# Editing a nanobody against an archaeal TGS domain-containing protein

The target, a TGS domain-containing protein from a Thermoplasmatales archaeon (possibly a single domain of it): MKIQVKTLPENTIKEYSIQKSSTIEKLFKQMKLKPDAVIALRNNQPIPLTETLQENEEITIIKIASGG

The starting binder, a nanobody (VHH): QVQLVESGGGLVQAGDSLRLSCAASGRTDGSHNMGWFRQALGKEREFVAVINWSSGGAYYTDSVKGRFTISRDNAKNTVYLQMNSLKPEDTAVYYCARIVYYYDPYTGSGTSITYWGQGTQVTVSS

Folding the sequences together gives this model.
Amino acid sequence: MKIQVKTLPENTIKEYSIQKSSTIEKLFKQMKLKPDAVIALRNNQPIPLTETLQENEEITIIKIASGG
Amino acid sequence: QVQLVESGGGLVQAGDSLRLSCAASGRTDGSHNMGWFRQALGKEREFVAVINWSSGGAYYTDSVKGRFTISRDNAKNTVYLQMNSLKPEDTAVYYCARIVYYYDPYTGSGTSITYWGQGTQVTVSS
């Protein structure tokens, strides 16, 4: 399945291919993101790591604990 | 078991400043971020600002950048939102949120929980 991921502060949108029924946690692992250093939003609401991703949705990932 | 208590809301004029506070009860063992969301009448709740508790790194929605500052006081388990140059469009109920990540190394899995305060009203008249 395909999803659109908006990454902040870079303000870029990239498409990711993931397995159907993947969670936010699985997406973070594919992106090599630490879960405690980012926040995922759907429709401006925080979503939990266990949330299942939907086909062709856009989610926003805010990177707030930068390693440089 | 986590409680969040917001304070500092009120009625002000455009151009004024307000400082919101959100005190969290106790500390948690998990990593966490704290932030502010707001909901204007008849609209959906929206993200305002977030701070990583460990690093102090922060991010703001575009409409508040340069006007609002989020900060933390680790000793008081308190997050603040300094709101300067307030505009009528900033009128909303402001909710404090604590987003806690729990990682269990025994199971190799993580989860996250968002705790919400009850909200504090900010009203900015023109």
């Amino acid at each position: 399945m395909k999803i659109q991921v908006k990454t902040l502060p870079e303000n870029t949108i990239k498409e990711y291919s993931i397995q159907k029924s993947s969670t936010i946690e699985k997406l973070f692992k594919q992106m090599k993101l630490k879960p405690d250093a980012v926040i995922a939003l759907r429709n401006n609401q925080p979503i939990p790591l266990t949330e299942t991703l939907q086909e062709n949705e856009e989610i926003t990932i805010i990177k707030i604990a930068s390693g440089g | 078991q986590v409680q969040l208590v917001e304070s500092g809301g009120g009625l002000v004029q455009a151009g004024d400043s307000l400082r919101l506070s959100c005190a969290a009860s106790g500390r948690t063992d998990g990593s966490h971020n704290m932030g502010w969301f707001r909901q204007a009448l008849g609209k959906e709740r929206e993200f305002v600002a977030v701070i990583n508790w460990s690093s102090g790194g922060a991010y703001y929605t575009d409409s508040v950048k340069g006007r609002f500052t989020i900060s933390r006081d680790n000793a008081k388990n308190t997050v603040y939102l300094q709101m300067n140059s307030l505009k009528p469009e900033d009128t909303a109920v402001y909710y404090c949120a604590r987003i806690v990540y729990y990682y269990d190394p025994y199971t190799g899995s993580g989860t996250s929980i968002t705790y919400w305060g009850q909200g504090t009203q900010v009203t900015v008249s023109s």

Residues are numbered sequentially along each chain, without an antibody numbering scheme. All structures and outcomes here came from computation, and none was measured in an experiment.

The site centred on a hydrophobic patch of the target formed by Ile39, Leu41, Pro46, Ile62 and Ile64. Around it lay Leu8 and Pro9, a loop running through Gln45 to Leu49, and helical segments carrying Glu25, Pro35 and Asp36. The nanobody met this surface with all three CDR loops and with framework residues including Phe37, Phe47 and Trp116.

Each design was built from and compared with the reference, meaning the best design so far, which was initially the starting nanobody. Edited positions always belong to the binder.

## 1. Positions 31, 33 and 59

Threonine in place of Ser31, aspartate in place of Asn33 and tryptophan in place of Tyr59 sharply reduced predicted binding, leaving no reliable model of the complex. In the reference, Ser31 in CDR1 hydrogen-bonded to target Asp36, Asn33 lay against target Ile39 and Ile64, and Tyr59 in CDR2 covered target Leu8, Pro9 and Ile62. A negative charge beside hydrophobic residues and Asp36 may have been costly, though no edit was isolated.

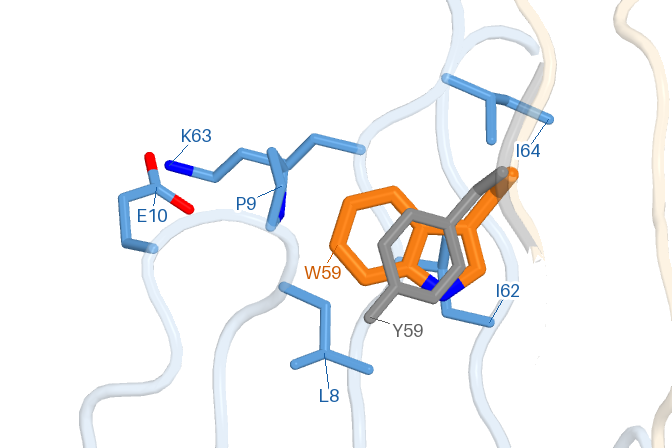
Tryptophan in place of Tyr59, overlaid on the earlier pose near target Leu8, Pro9 and Ile62, with the old side chain gray, the new one orange and target residues blue. Only one of the repeated predictions is pictured each time, with dashes for its possible hydrogen bonds; some don't hold up in repeat predictions, and the text doesn't count them.

## 2. Positions 109 and 114

Tyrosine in place of Ser109 and alanine in place of Thr114, both in CDR3, were predicted to be harmful. The ring reached target Glu25 and Lys29, where serine had only grazed Glu25, and alanine still met target Pro46. However, binder Arg45 and Gly110 lost their backbone hydrogen bonds to target Gln45 and Glu25, which may have outweighed the added packing.

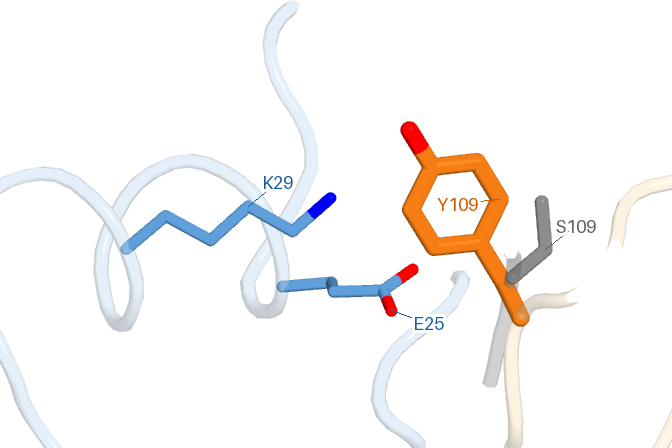
Tyrosine in place of Ser109, with target Glu25 and Lys29.

## 3. Positions 59 and 101

With phenylalanine in place of Tyr59 and lysine in place of Tyr101, predicted binding was greatly reduced. The complex could not be modelled with confidence. Phenylalanine removed only a hydroxyl, whereas lysine replaced a CDR3 ring that had rested on target Pro35, Asp36 and Leu49. Losing that flat surface was plausibly the larger disturbance.

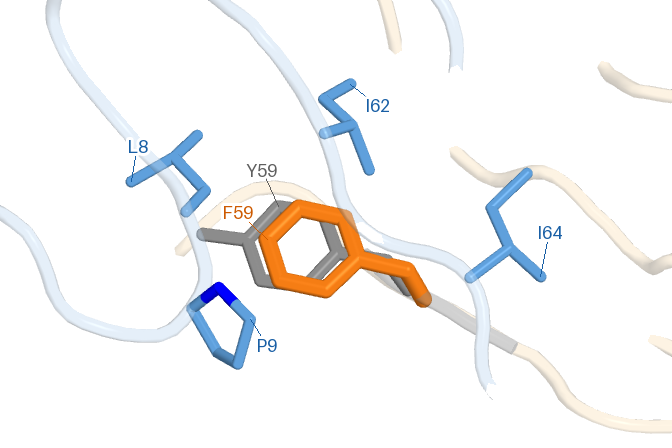
Phenylalanine in place of Tyr59, with target Leu8, Pro9 and Ile62.

## 4. Positions 52 and 110

Arginine in place of Asn52 and alanine in place of Gly110 left predicted binding essentially unchanged, so the reference stayed. Arginine kept the CDR2 hydrogen bond to the backbone of target Asp36 and added a salt bridge to its side chain. Alanine preserved the backbone bond to target Glu25. Binder Asn33 and Phe47 lost their packing on target Ile39 and Leu41, perhaps offsetting the new charge pair.

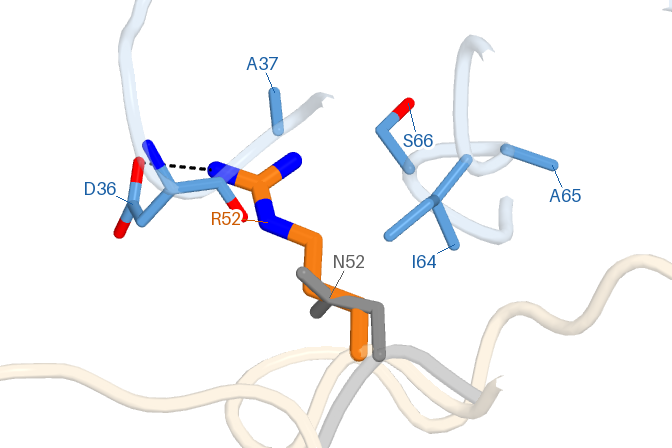
Arginine in place of Asn52, with target Asp36, Ala37 and Ile64.

## 5. Positions 51 and 101

Leucine in place of Ile51, together with histidine in place of Tyr101, reduced predicted binding. Position 51 in CDR2 lost its faint contact with target Ile64. Histidine stayed on target Pro35 and Asp36 and hydrogen-bonded to the Pro35 backbone, but no longer reached Leu49. The smaller, more polar ring may have filled this space less well.

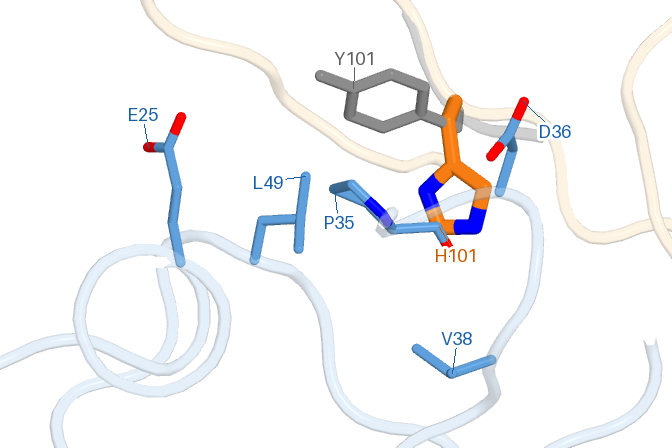
Histidine in place of Tyr101, with target Pro35, Asp36 and Leu49.

## 6. Positions 50 and 110

Methionine in place of Val50 and histidine in place of Gly110 improved predicted binding, and this design became the reference. Methionine in CDR2 lay on target Ile39, where valine had touched both Ile39 and Ile64. Histidine kept the backbone bond to target Glu25 and added hydrogen bonding through its side chain.

Binder Asn33 left target Ile39 and bonded to the Asp36 backbone. Binder Tyr101 gained a bond to the backbone of target Val38, and Ser112 settled against target Leu49. The benefit may have come from this wider adjustment, and neither edit could be credited alone.

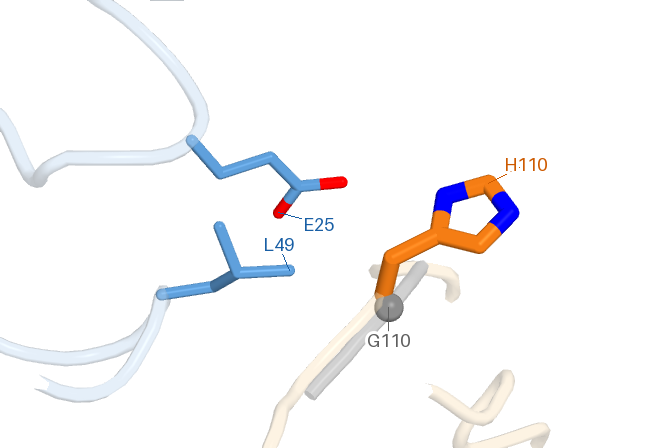
Histidine in place of Gly110, with target Glu25 and Leu49.

## 7. Positions 52 and 57

Histidine in place of Asn52 and tyrosine in place of Gly57 were predicted to be harmful. Histidine reproduced the asparagine's contacts, and tyrosine spread over target Ile64, Ala65 and Ser66, where glycine had hardly made contact. Yet binder Ser31 stopped packing on target Asp36 and Tyr101 lost its bond to target Val38, suggesting that added CDR2 bulk disturbed the other loops.

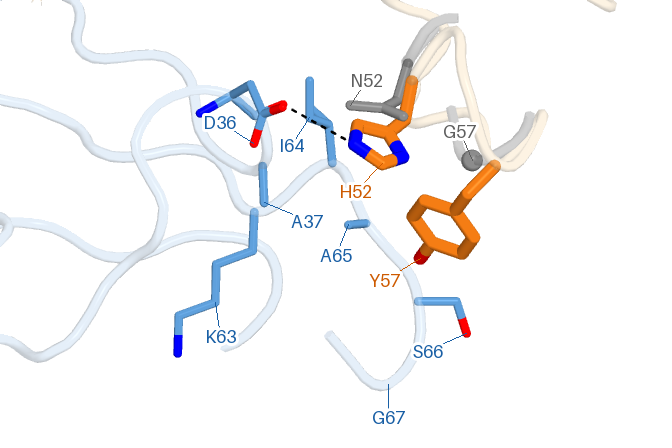
Histidine in place of Asn52 and tyrosine in place of Gly57, with target Asp36, Ile64, Ala65 and Ser66.

## 8. Positions 33, 109 and 114

Valine in place of Asn33, lysine in place of Ser109 and tyrosine in place of Thr114 caused a large drop in predicted binding, with no dependable binding geometry. Valine could not supply the asparagine's side-chain hydrogen bond to target Asp36, and tyrosine may have crowded target Pro46. Any attraction between the lysine and target Glu25 did not compensate.

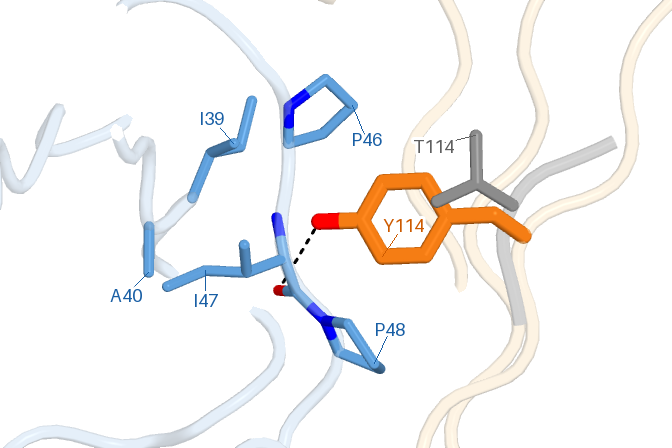
Tyrosine in place of Thr114, with target Ile39, Pro46 and Pro48.

## 9. Positions 57 and 58

Leucine in place of Gly57 and proline in place of Ala58 were predicted to be very harmful. Leucine took up contact with target Ala65 while binder Asn52 lost it, and proline gave up the alanine's marginal contacts with target Ile64 and Gly68. These small shifts hardly explained the loss. Replacing a flexible glycine and adding a rigid proline may have strained CDR2.

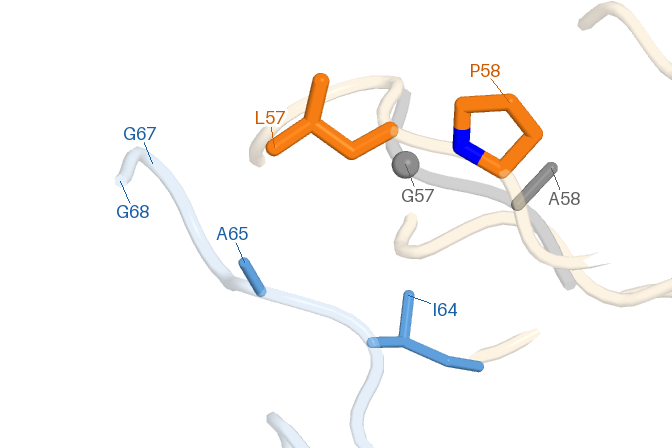
Leucine in place of Gly57 and proline in place of Ala58, with target Ile64, Ala65 and Gly68.

## 10. Positions 33 and 52

Predicted binding fell steeply with threonine in place of Asn33 and aspartate in place of Asn52, and the binder's placement became uncertain. Both asparagines had hydrogen-bonded to the backbone of target Asp36. Threonine has a shorter reach, while aspartate lacks the amide donor and would bring a negative charge near that acidic residue.

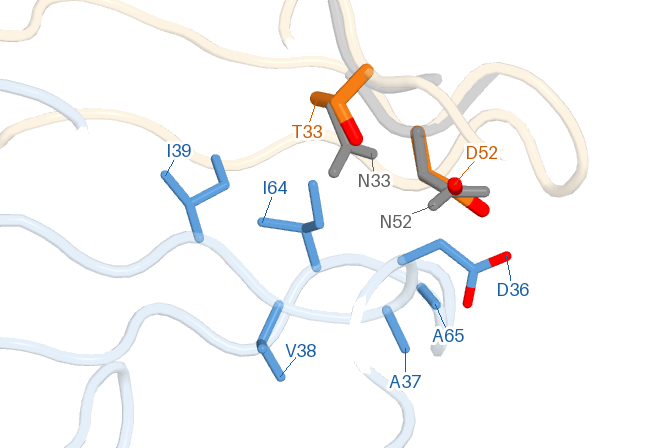
Threonine in place of Asn33 and aspartate in place of Asn52, overlaid on the earlier pose near target Asp36, Ile39 and Ile64.

## 11. Positions 59 and 101

Glutamate in place of Tyr59 and tryptophan in place of Tyr101 strongly reduced predicted binding. Glutamate still touched target Pro9 and Ile62 but lost Leu8, putting a charge on a hydrophobic surface. Tryptophan stayed on target Pro35 and Asp36 without the bond to Val38. Binder Asn33 also lost its bond to target Asp36, and a new one between binder Asp62 and target Asn11 did not rescue the design.

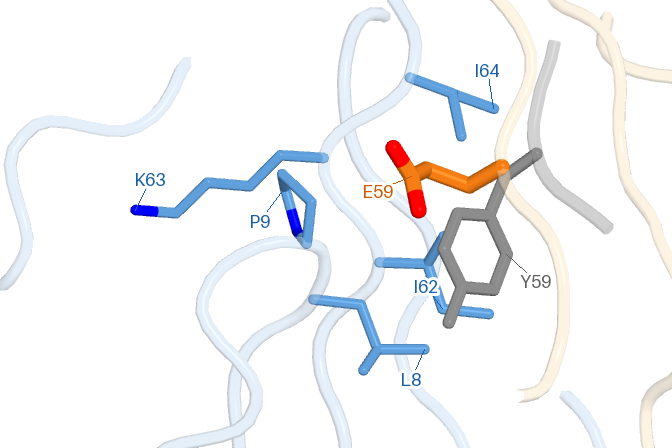
Glutamate in place of Tyr59, with target Leu8, Pro9 and Ile62.

## 12. Positions 31 and 33

Glycine in place of Ser31 and serine in place of Asn33 were predicted to do substantial harm. Both hydrogen bonds to target Asp36 disappeared. Glycine made no lasting contact and serine merely brushed target Ile64, so the shorter side chains apparently left CDR1 with little hold on the target.

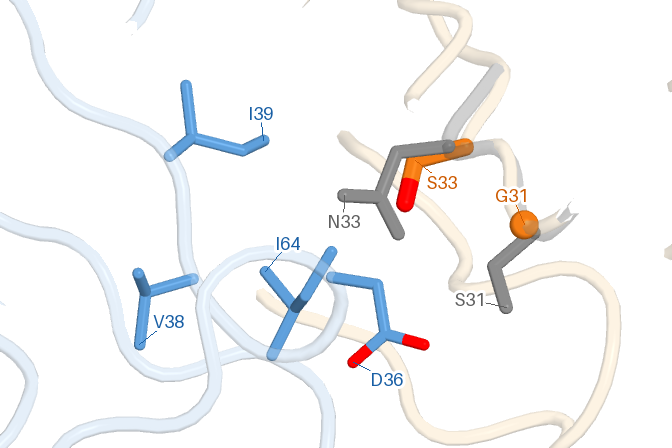
Glycine in place of Ser31 and serine in place of Asn33, with target Asp36, Ile39 and Ile64.

## 13. Positions 51 and 112

With valine in place of Ile51 and valine in place of Ser112, predicted binding was severely reduced and no convincing complex emerged. Ile51 had been peripheral, but Ser112 in CDR3 had nestled against target Leu49 and hydrogen-bonded to its backbone. Losing that hydroxyl was a likely cause, although position 51 could also have affected the shape of CDR2.

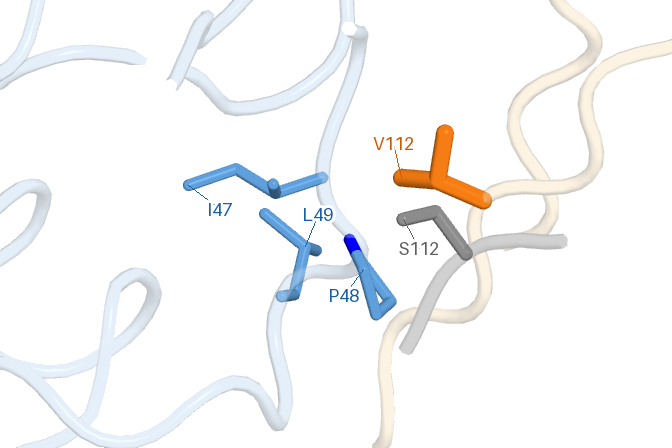
Valine in place of Ser112, with target Ile47, Pro48 and Leu49.

## 14. Positions 52 and 101

Threonine in place of Asn52 and serine in place of Tyr101 were predicted to be highly harmful. The model gave no trustworthy arrangement of the chains. Both replacements could still form hydrogen bonds, but were probably too short to reach the backbone at target Asp36 and Val38, and serine offered no ring to cover target Pro35.

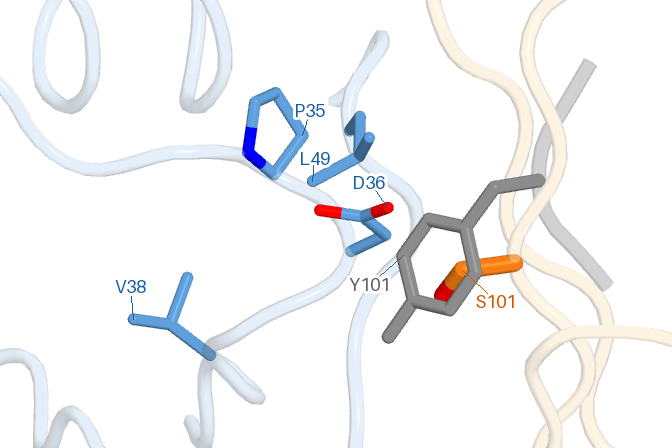
Serine in place of Tyr101, with target Pro35, Asp36 and Val38.

## 15. Positions 31, 58 and 110

Leucine in place of Ser31, isoleucine in place of Ala58 and alanine in place of His110 were predicted to be helpful. This design became the reference, retaining Met50. Leucine lay against target Asp36 without the serine's hydrogen bond, and isoleucine only skimmed target Ile64. Alanine lost the histidine's side-chain bond to target Glu25, kept the backbone bond and gained contact with target Pro35.

Binder Tyr103 in CDR3 now packed on target Pro35 and Asp36, hydrogen-bonding to both the backbone and side chain of Asp36, while binder Asn33 let go of target Asp36 and Ile64. Recruiting this tyrosine may explain the gain, but which edit brought it in was unresolved.

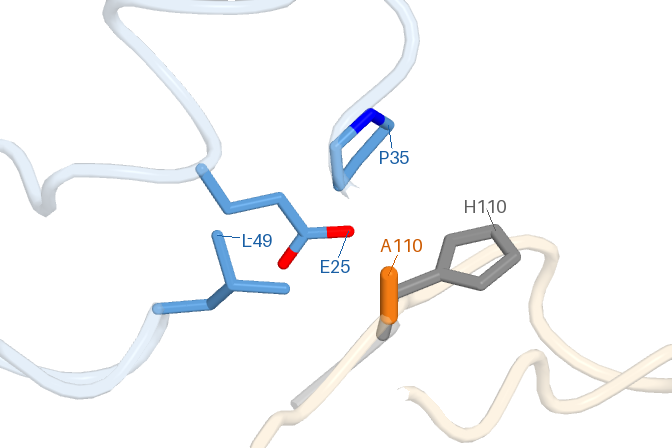
Alanine in place of His110, with target Glu25, Pro35 and Leu49.

## 16. Positions 57, 103 and 109

Alanine in place of Gly57, glutamate in place of Tyr103 and proline in place of Ser109 greatly reduced predicted binding. Positions 57 and 109 remained at the fringe of the interface. Glutamate lost all of the tyrosine's contacts with target Pro35 and Asp36, possibly repelled by the aspartate. Binder Arg45 and Ser55 also lost hydrogen bonds to target Gln45 and Ala65.

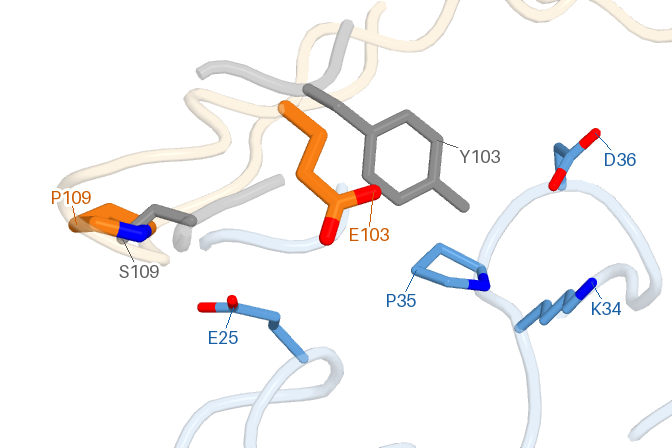
Glutamate in place of Tyr103 and proline in place of Ser109, with target Glu25, Pro35 and Asp36.

## 17. Positions 101 and 103

Phenylalanine in place of both Tyr101 and Tyr103 was predicted to be harmful. Binder Phe101 stayed on target Pro35 and Asp36 and reached Leu49, but lost the bond to Val38. Binder Phe103 no longer held steady contact with the target. Since only the hydroxyls were removed, at least one of them appeared to matter.

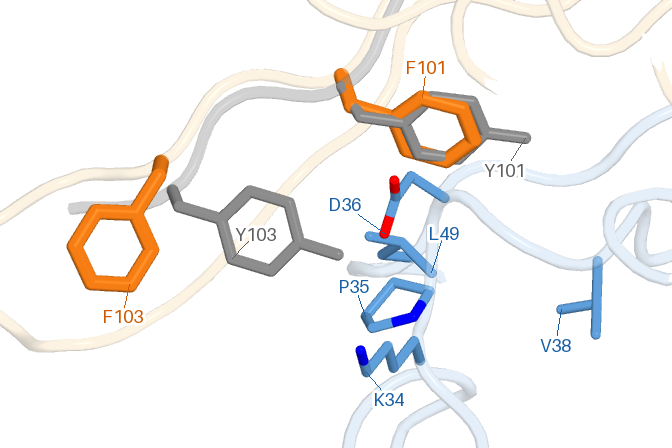
Phenylalanine in place of Tyr101 and Tyr103, with target Pro35, Asp36, Val38 and Leu49.

## 18. Positions 110 and 112

Leucine in place of Ala110 and phenylalanine in place of Ser112 reduced predicted binding drastically, leaving the complex poorly defined. The small originals had hydrogen-bonded to target Glu25 and Leu49, respectively. Position 110 had accommodated histidine earlier, so the bulky ring and missing hydroxyl at 112 seemed the likelier problem.

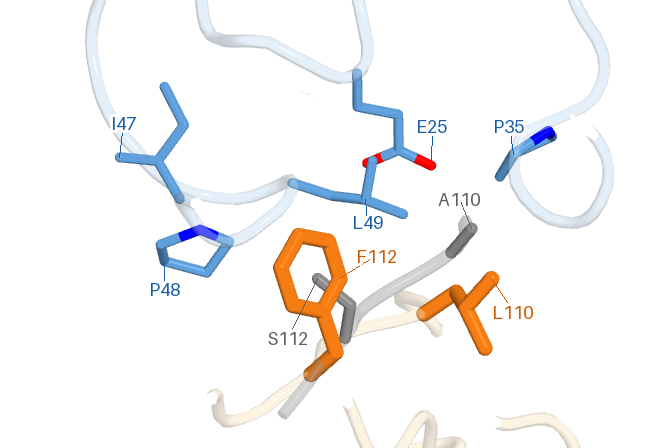
Leucine in place of Ala110 and phenylalanine in place of Ser112, with target Glu25, Pro35 and Leu49.

## The best design

Design 15 was the best overall, with a confidently modelled interface and predicted binding much improved over the start. It carried leucine in place of Ser31, methionine in place of Val50, isoleucine in place of Ala58 and alanine in place of Gly110.

Its sequence: QVQLVESGGGLVQAGDSLRLSCAASGRTDGLHNMGWFRQALGKEREFVAMINWSSGGIYYTDSVKGRFTISRDNAKNTVYLQMNSLKPEDTAVYYCARIVYYYDPYTGSATSITYWGQGTQVTVSS

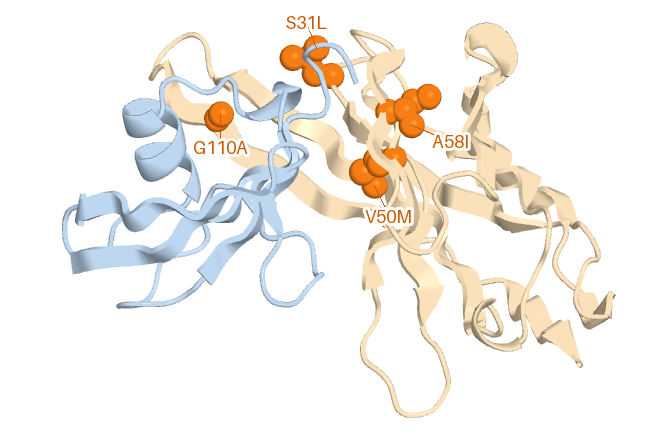
The final complex, with the target pale blue, the binder pale orange and the side chains that differ from the start shown as orange spheres.

## What the predictions favor for this target

The predictions favored hydrophobic cover for the target's central patch. Binder Phe37, Phe47, Met50 and Trp116 together covered target Ile39, Leu41, Pro46, Ile62 and Ile64, and binder Tyr59 extended this to target Leu8 and Pro9. The framework contacts were never varied.

Around target Pro35 and Asp36, the models preferred rings that could also donate hydrogen bonds, namely binder Tyr101 and Tyr103. They also favored keeping asparagine at 33 and a donor with enough reach at 52, either asparagine or arginine. Binder Ser112 suited the backbone of target Leu49, whereas position 110 bonded to target Glu25 through its own backbone and accepted glycine, alanine or histidine.

The predictions argued against acidic residues near target Asp36 or the hydrophobic patch, shorter side chains at 33, and hydrophobic replacements at 112. Every design that replaced binder Gly57, Tyr59 or Tyr101 also fared worse. Because edits always came in groups, these preferences remain inferences, and a new contact was no guarantee of better predicted binding when existing ones were lost.